The target is a MIP18 family-like domain-containing protein.

Target sequence: MNNENFSLEDRIISILKSIYDPEIPVDIYELGLIYDIKISGKKVKITMTLTTPNCPVVESLPLEVKEKVESIQEIKEVNVVLTFDPPWSREFMSEEARLELGFL

Starting antibody Fv, numbered sequentially along each chain: VH: QVELVQSGAEVKKPGESLKISCKGSGYIFDDSLIGWVRQAPGKGLEWMGEIDPGDGETEYSPSFQGQVTISADKSISTAYLQWSSLKASDTAMYYCARITLPSRSMDYWGQGTLVTVSS VL: DIALTQPASVSGSPGQSITISCTGTSSDIDRGARLSWYQQHPGKAPKLMIYEVKKRPSGVSNRFSGSKSGNTASLTISGLQAEDEADYYCSSAAIVGARVVFGGGTKLTVL

A model of the two together, with the target as the first chain:
């Protein structure tokens, strides 16, 4: 447990909220790109998508997620799985994110 | 075509062990999660936990952590729920269900296994 | 920690529309596509009626619709029929930790 009583889950989410889509000015967590986060001891599995399979960051964004989440001291290994099944949809965004973007 | 078939009803005494099964067919077993759901008589649904048959990783509801063991044998497309020592409060219907991401919706359910634990 | 609150019962007459609410104790209902609805007739396994807030599986009547507003989801059944009499459960899941939670269930009675 950290000094601020934040759980490991909260710290992972905080990191994900610091990572932004290159084309949409919303962090990848509020954008709904994160499908699942499994924590098993010191290992973390993150299943994620991109707004389109043709996204130019198809290699770099998953790597950024892996590297930043692995920076947490309690985590030994992060596995990031990229999937497009189901494809991302703007309905996956939070209400706040959809309002901010004007329901594109 | 997707089907989950569970093992038959069990009548047990407190302290006995039990392992019930859920066999999947009509889909690639390793590609989906399998969850277990408890329903005590006259009560609602309770998610117990899940397994990814592809890598054997499990996740448990805090209420069931340490109370049951979820496992799978992917060579026979079967998931298991087991108790080392049953209690009378374990009397319930137990369902397995296929879980899909990202919704974690349970799109196909087994028929249920009734477990009765009484003296 | 997600907790989902549903009314214990609702009732309606054939042909009416009814709505069952599901209110969470956290913002997880608002975010993403993790809200589902299940129908359970007595003695039967639950059946998925709505997933991803408003999507219907193949074979589910378009009389069933889902929506959400903030932290409250709703299942609406239009053109109520006798066979709609059942228990209805919402479920939601945290993105982290794979924790699925069911609501307490709503008994729908068709009069």
């Amino acid at each position: 447990m950290n000094n601020e009583n934040f759980s490991l889950e909260d710290r992972i989410i905080s990191i994900l909220k610091s990572i932004y889509d290159p084309e949409i000015p919303v962090d990848i967590y509020e954008l709904g790109l994160i499908y699942d986060i499994k924590i098993s001891g010191k290992k973390v599995k993150i299943t994620m998508t991109l707004t389109t399979p043709n996204c130019p960051v198809v290699e770099s964004l998953p790597l950024e997620v892996k590297e930043k989440v692995e920076s947490i001291q309690e985590i030994k290994e992060v596995n990031v799985v990229l999937t497009f099944d189901p494809p991302w949809s703007r309905e996956f965004m939070s209400e706040e994110a959809r309002l901010e973007l004007g329901f594109l | 075509q997707v089907e989950l078939v569970q093992s038959g009803a069990e009548v047990k005494k407190p302290g006995e062990s039990l392992k019930i099964s859920c066999k999947g067919s009509g889909y690639i077993f390793d590609d989906s999660l399998i969850g277990w759901v408890r329903q005590a008589p006259g009560k609602g649904l309770e998610w117990m936990g899940e397994i990814d048959p592809g890598d054997g990783e499990t996740e448990y509801s805090p209420s069931f952590q340490g109370q049951v063991t979820i496992s799978a044998d992917k060579s026979i497309s079967t998931a298991y729920l087991q108790w080392s020592s049953l209690k009378a409060s374990d009397t319930a219907m137990y369902y397995c269900a296929r879980i899909t991401l990202p919704s974690r919706s349970m799109d196909y359910w087994g028929q249920g296994t009734l477990v009765t634990v009484s003296s | 920690d997600i907790a989902l609150t549903q009314p214990a019962s609702v009732s309606g007459s054939p042909g009416q529309s009814i709505t069952i609410s599901c209110t969470g104790t956290s913002s997880d209902i608002d975010r993403g596509a993790r809200l589902s609805w299940y129908q359970q007739h007595p003695g039967k396994a639950p059946k998925l009626m709505i997933y991803e807030v408003k999507k219907r599986p193949s074979g589910v009547s378009n009389r069933f619709s889902g929506s959400k507003s903030g932290n409250t989801a709703s299942l609406t059944i239009s053109g109520l029929q006798a066979e709609d009499e059942a228990d209805y459960y919402c479920s939601s899941a945290a993105i982290v930790g794979a924790r699925v939670v069911f609501g307490g269930g709503t008994k729908l009675t068709v009069l």

Every structure and effect described here comes from computational prediction, not measurement.

Grafting light-chain G32Q onto the starting design leaves its predicted grip on the target about the same. Gly32 makes a backbone hydrogen bond with target Phe92, whereas the glutamine only grazes that residue, so the bond seems dispensable. The starting design remains the running best.

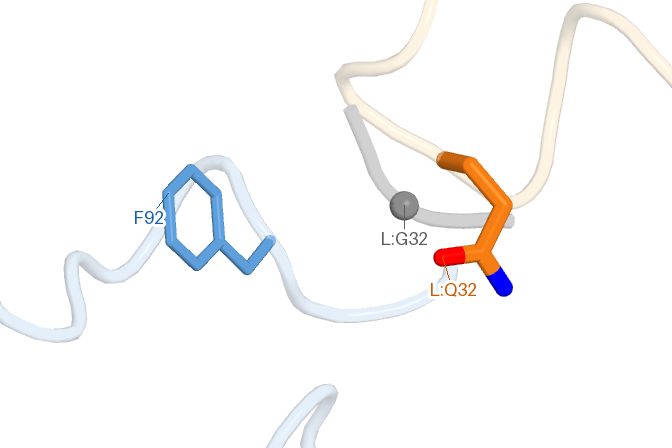
Light-chain G32Q beside target Phe92, with the old side chain in gray, the new one in orange and the target in blue. Each close-up shows one of several predicted models, with close polar atoms joined by dashes; some don't hold up in repeat predictions, and the text doesn't count them.

Carrying heavy-chain R104S with light-chain R34S and I95L, the antibody is predicted to bind more weakly than the running best. Beforehand, Arg104 forms a salt bridge with target Asp36, Arg34 hydrogen-bonds to the backbone of target Tyr35, and Ile95 rests against target Tyr29, Asp36 and Ile37. The variant cannot be placed reliably, and no single mutation can be blamed.

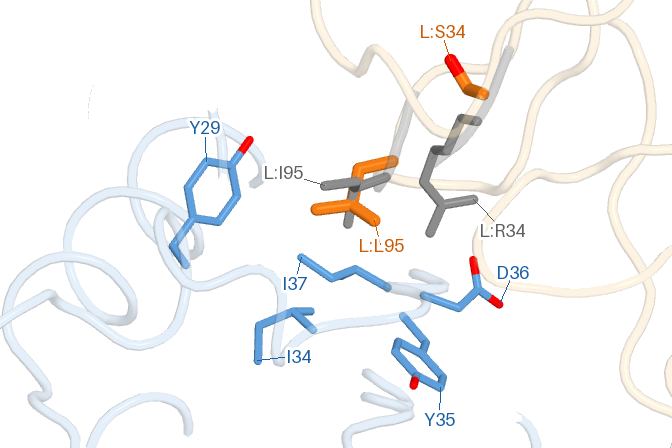
Light-chain I95L and R34S near target Tyr29, Tyr35, Asp36 and Ile37.

With heavy-chain P102Q and light-chain R34W and I95W, affinity is expected to fall steeply. Pro102 normally nestles against target Tyr35, Pro86 and Phe92. A polar glutamine there and two bulky tryptophans elsewhere in the interface may spoil a close fit, though the new pose is too uncertain to confirm it.

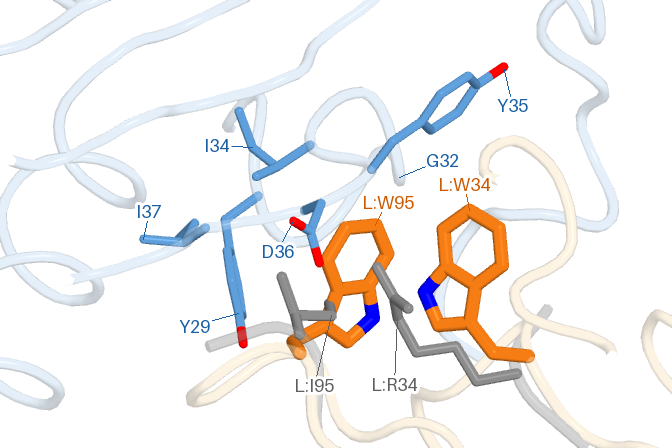
Light-chain I95W and R34W, laid onto the earlier design's pose, near target Tyr29, Tyr35, Asp36 and Ile37.

Adding light-chain D30G leaves the modelled grip essentially unchanged. Asp30 touches target Glu95 and hydrogen-bonds to its backbone, but also brings two negative charges together. Glycine makes no lasting contact, so the lost attraction and the relieved repulsion may cancel.

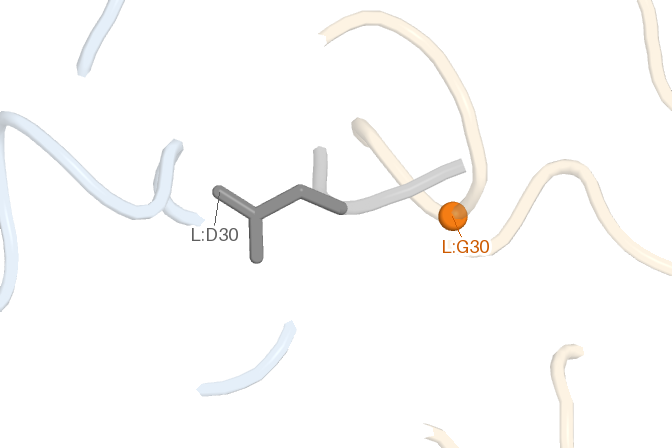
Light-chain D30G, with the old binder laid onto the new pose and no target residue close enough to draw.

With light-chain G32P, the antibody is predicted to be a stronger binder, and it becomes the running best. The contacts do not explain why: the backbone bond to target Phe92 disappears, as do hydrogen bonds from light-chain Asp30 and Gly70 to target Glu95. Proline may favor a useful shape in this loop, CDR-L1.

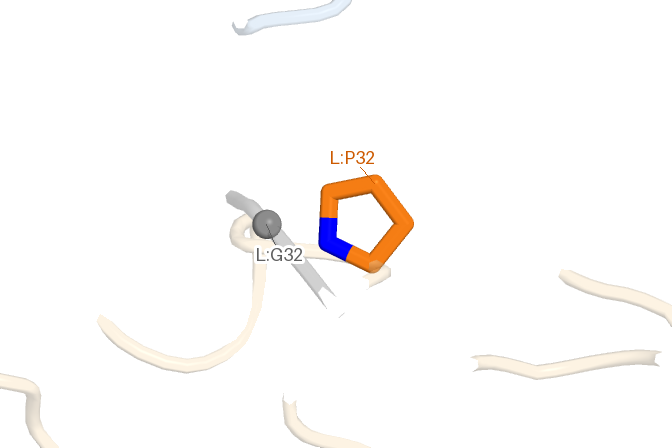
Light-chain G32P, with the old binder laid onto the new pose and no target residue within drawing range.

When heavy-chain L101H joins light-chain I95Y and V96R, computed affinity drops sharply. Leu101 lies against target Asp36, Ile95 against target Tyr29 and Ile37, and Val96 among target Glu9, Ile13, Ile37 and Ile39. No dependable pose emerges, but larger, more polar side chains plausibly suit this mostly hydrophobic surface poorly.

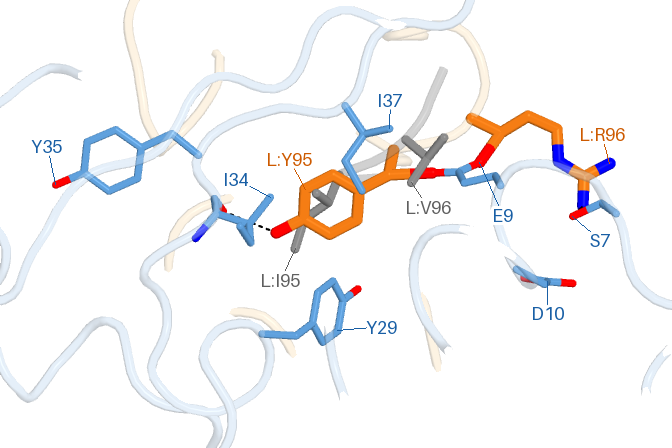
Light-chain I95Y and V96R near target Glu9, Tyr29, Tyr35 and Ile37.

Putting heavy-chain R104D into the running best loosens its predicted grip. The arginine pairs with Asp36 on a target strand, while the aspartate finds no steady partner and would be repelled by that acid. The salt bridge appears to be worth the cost of having arginine close to the positive target Lys38.

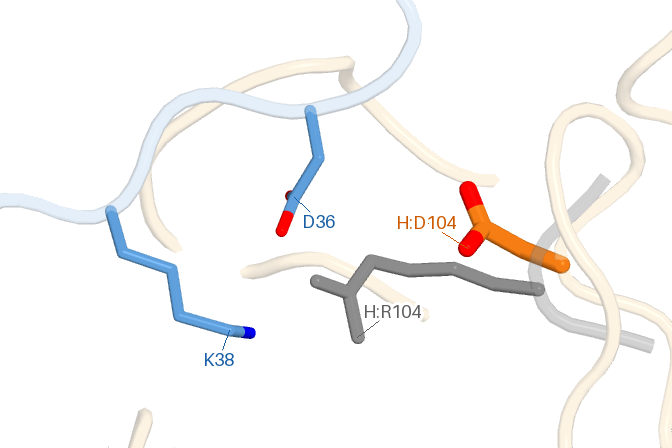
Heavy-chain R104D with target Asp36 and Lys38.

Carrying heavy-chain P102V, the antibody is expected to bind less tightly. Valine meets the same target residues as proline, namely Tyr35, Pro86 and Phe92, so the contacts alone offer no explanation. Proline's ring may fit the aromatic side chains more closely or help hold CDR-H3 in shape.

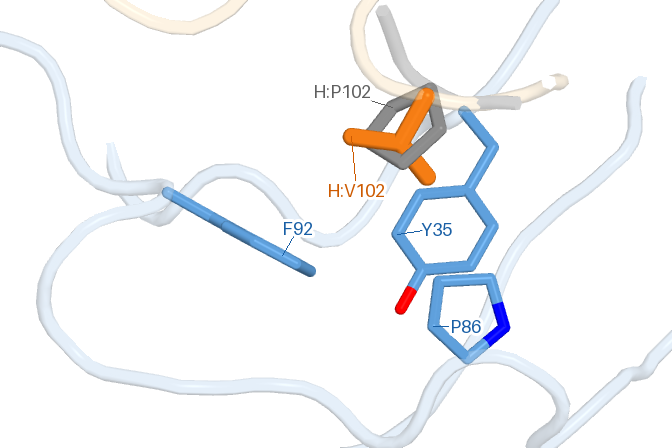
Heavy-chain P102V with target Tyr35, Pro86 and Phe92.

After light-chain V96I, predicted affinity stays about level. Isoleucine keeps this CDR-L3 position against target Glu9, Ile37 and Ile39 but loses target Ile13, while neighboring light-chain Ile95 picks up target Asp36. The site seems to accept either branched hydrophobic residue, and valine stays in the running best.

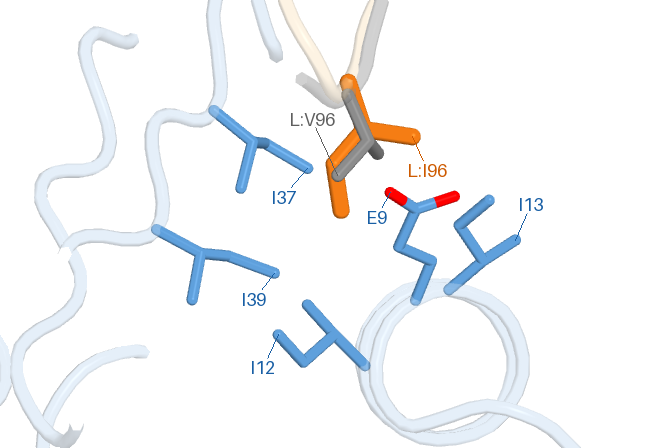
Light-chain V96I among target Glu9, Ile13, Ile37 and Ile39.

Introducing heavy-chain E50Y weakens the modelled hold on the target. Glu50, in CDR-H2, forms a salt bridge with target Lys38, which tyrosine merely brushes. Heavy-chain Asp55 and Glu57 engage the lysine instead, but apparently do not make up for the original pairing.

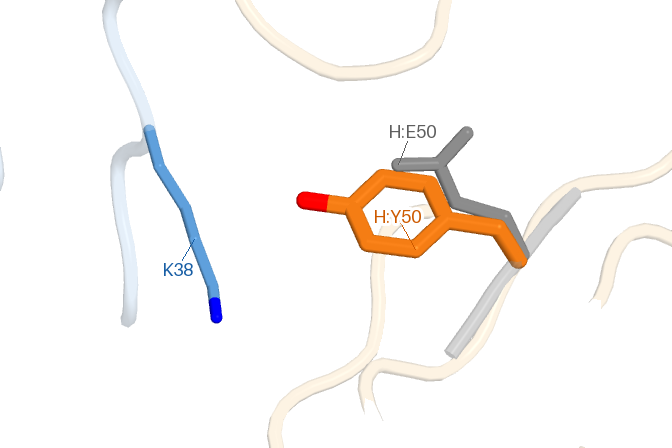
Heavy-chain E50Y beside target Lys38, with the old binder laid onto the new pose.

Bearing light-chain R31K, the antibody is predicted to bind much like the running best. Lysine still leans on target Tyr29 but lacks arginine's salt bridge to target Glu30, suggesting that this charge pair contributes little.

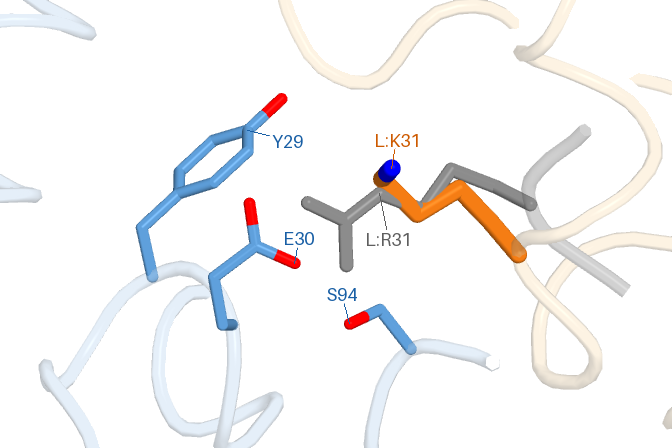
Light-chain R31K with target Tyr29, Glu30 and Ser94.

With heavy-chain P102N and R104I plus light-chain A98S, affinity is expected to decrease. This trial removes both the proline at the target's aromatic patch and the arginine paired with target Asp36, while Ala98 only skims target Ile37 and Lys38. The new pose is uncertain. The earlier single mutations make the heavy-chain changes plausible causes, without isolating either.

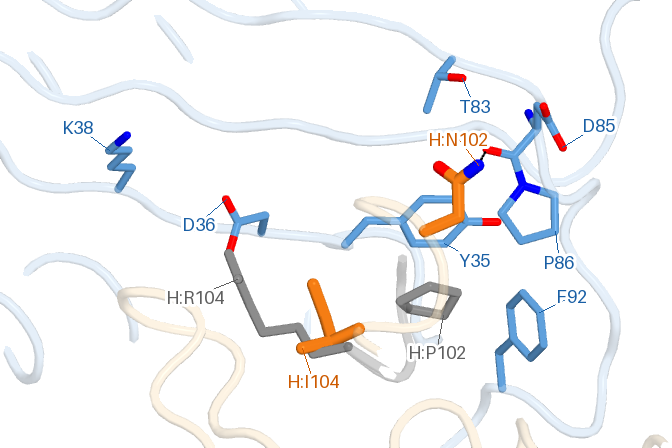
Heavy-chain P102N and R104I near target Tyr35, Asp36, Lys38, Pro86 and Phe92.

Grafting heavy-chain P102W and light-chain R31K and G97L onto the running best loosens its computed grip. Trp102 keeps proline's partners and adds target Gly32, and Leu97 reaches target Glu9 and Ile39. However, Lys31 has no stable contact, heavy-chain Leu101 leaves target Asp36, and light-chain Val96 leaves target Ile39. The added bulk may be displacing its neighbors.

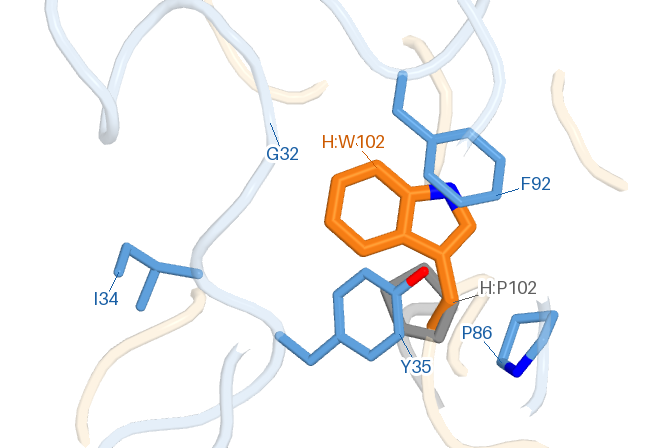
Heavy-chain P102W with target Gly32, Tyr35, Pro86 and Phe92.

Carrying light-chain K55S, the antibody is predicted to bind about as well as the running best. Lys55, in CDR-L2, forms a salt bridge with Glu91 on a target helix, and serine puts nothing in its place. This pair also looks optional.

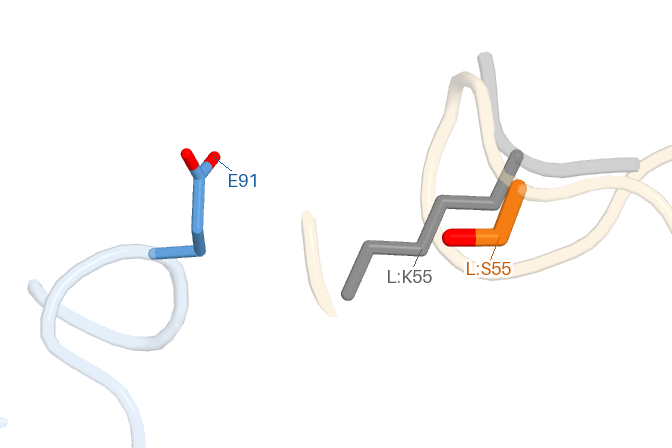
Light-chain K55S beside target Glu91.

Following light-chain G97A, modelled affinity holds roughly steady. Both residues make a backbone hydrogen bond with target Ile37. That bond needs no particular side chain, and there seems to be room for a methyl group.

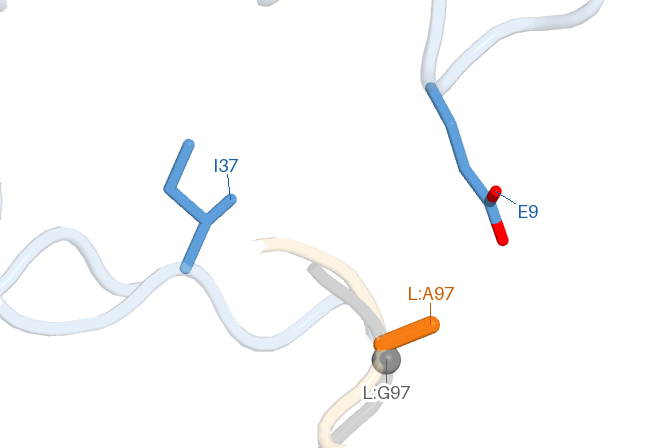
Light-chain G97A with target Glu9 and Ile37.

Combining heavy-chain E50K with light-chain R31H and K55D greatly loosens the predicted grip. The original residues form salt bridges with target Lys38, Glu30 and Glu91, respectively. The two charge reversals could turn attraction into repulsion, but there is no trustworthy pose to check, and the three effects cannot be separated.

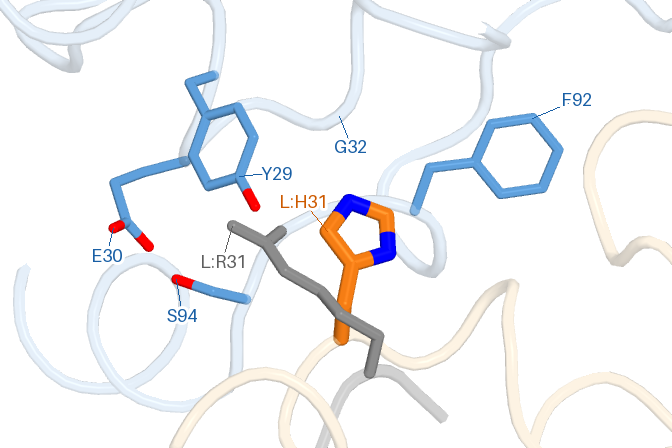
Light-chain R31H near target Tyr29, Glu30, Phe92 and Ser94.

With heavy-chain I99T and light-chain P32G and A33I, the antibody is predicted to be a far stronger binder, and all three mutations pass into the running best. Position 32 is glycine again, and neither it nor heavy-chain position 99 holds a steady target contact before or after. Ile33 settles against target Phe92, where alanine has no lasting contact in the previous running best. That hydrophobic packing is an appealing explanation, although the other two mutations could matter through loop shape.

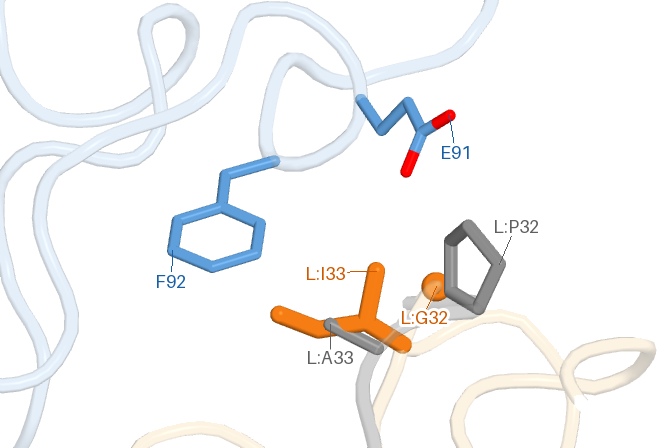
Light-chain A33I and P32G with target Glu91 and Phe92.

After heavy-chain E57S, affinity is expected to increase, and this variant becomes the running best. The CDR-H2 glutamate only brushes target Lys38, and serine lightly touches target Lys38 and Lys45. Such faint contacts do not account for the gain, though removing a charge might ease repulsion within this acidic loop.

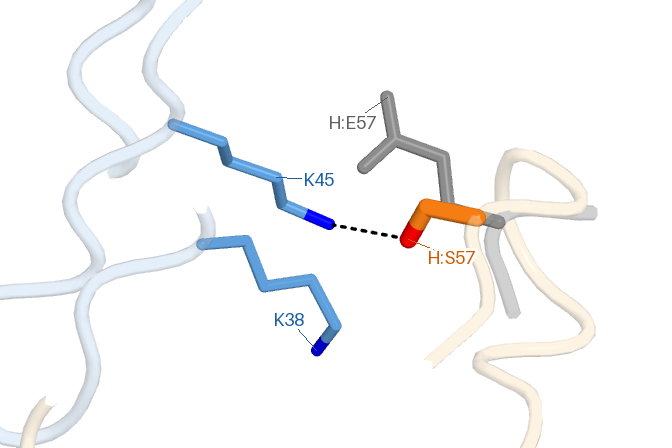
Heavy-chain E57S with target Lys38 and Lys45.

The best design overall differs from the start by heavy-chain E57S and I99T and light-chain A33I. It is predicted to bind far better than the start, with a confidently modelled interface.

Final sequence: VH: QVELVQSGAEVKKPGESLKISCKGSGYIFDDSLIGWVRQAPGKGLEWMGEIDPGDGSTEYSPSFQGQVTISADKSISTAYLQWSSLKASDTAMYYCARTTLPSRSMDYWGQGTLVTVSS VL: DIALTQPASVSGSPGQSITISCTGTSSDIDRGIRLSWYQQHPGKAPKLMIYEVKKRPSGVSNRFSGSKSGNTASLTISGLQAEDEADYYCSSAAIVGARVVFGGGTKLTVL

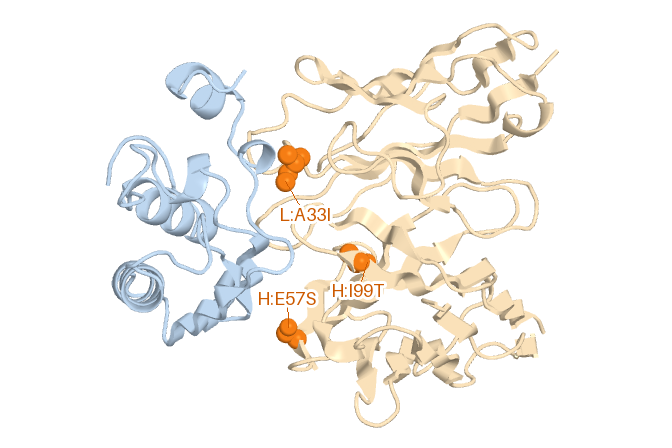
The whole final complex, with the target in pale blue, the binder in pale orange and the side chains that differ from the start as orange spheres.

The predictions favor a binder that covers the target strand from Tyr35 to Ile39 and the nearby Phe92 with closely fitting hydrophobic residues. In the heavy chain, that means leucine at 101 and proline at 102, where even valine falls short. In the light chain, it means isoleucine at 95, valine or isoleucine at 96, and glycine or alanine at 97, with backbone hydrogen bonds to target Ile37. Light-chain Ile33 against target Phe92 and light-chain Arg34 against the target backbone also belong to the favored design, though these, like heavy-chain Leu101 and light-chain Ile95, are tested only in combinations.

Among the charges, the predictions favor heavy-chain Arg104 opposite target Asp36, heavy-chain Glu50 near target Lys38, and a small, neutral serine at heavy-chain 57. Heavy-chain Asp52 and Asp55 pair with target Lys45, and light-chain Arg99 with target Glu9, but their importance is untested. The salt bridges from light-chain 31 and 55 each appear expendable. What the predictions disfavor is reversing charges that face a partner, or crowding several bulky or polar replacements into CDR-H3 and CDR-L3.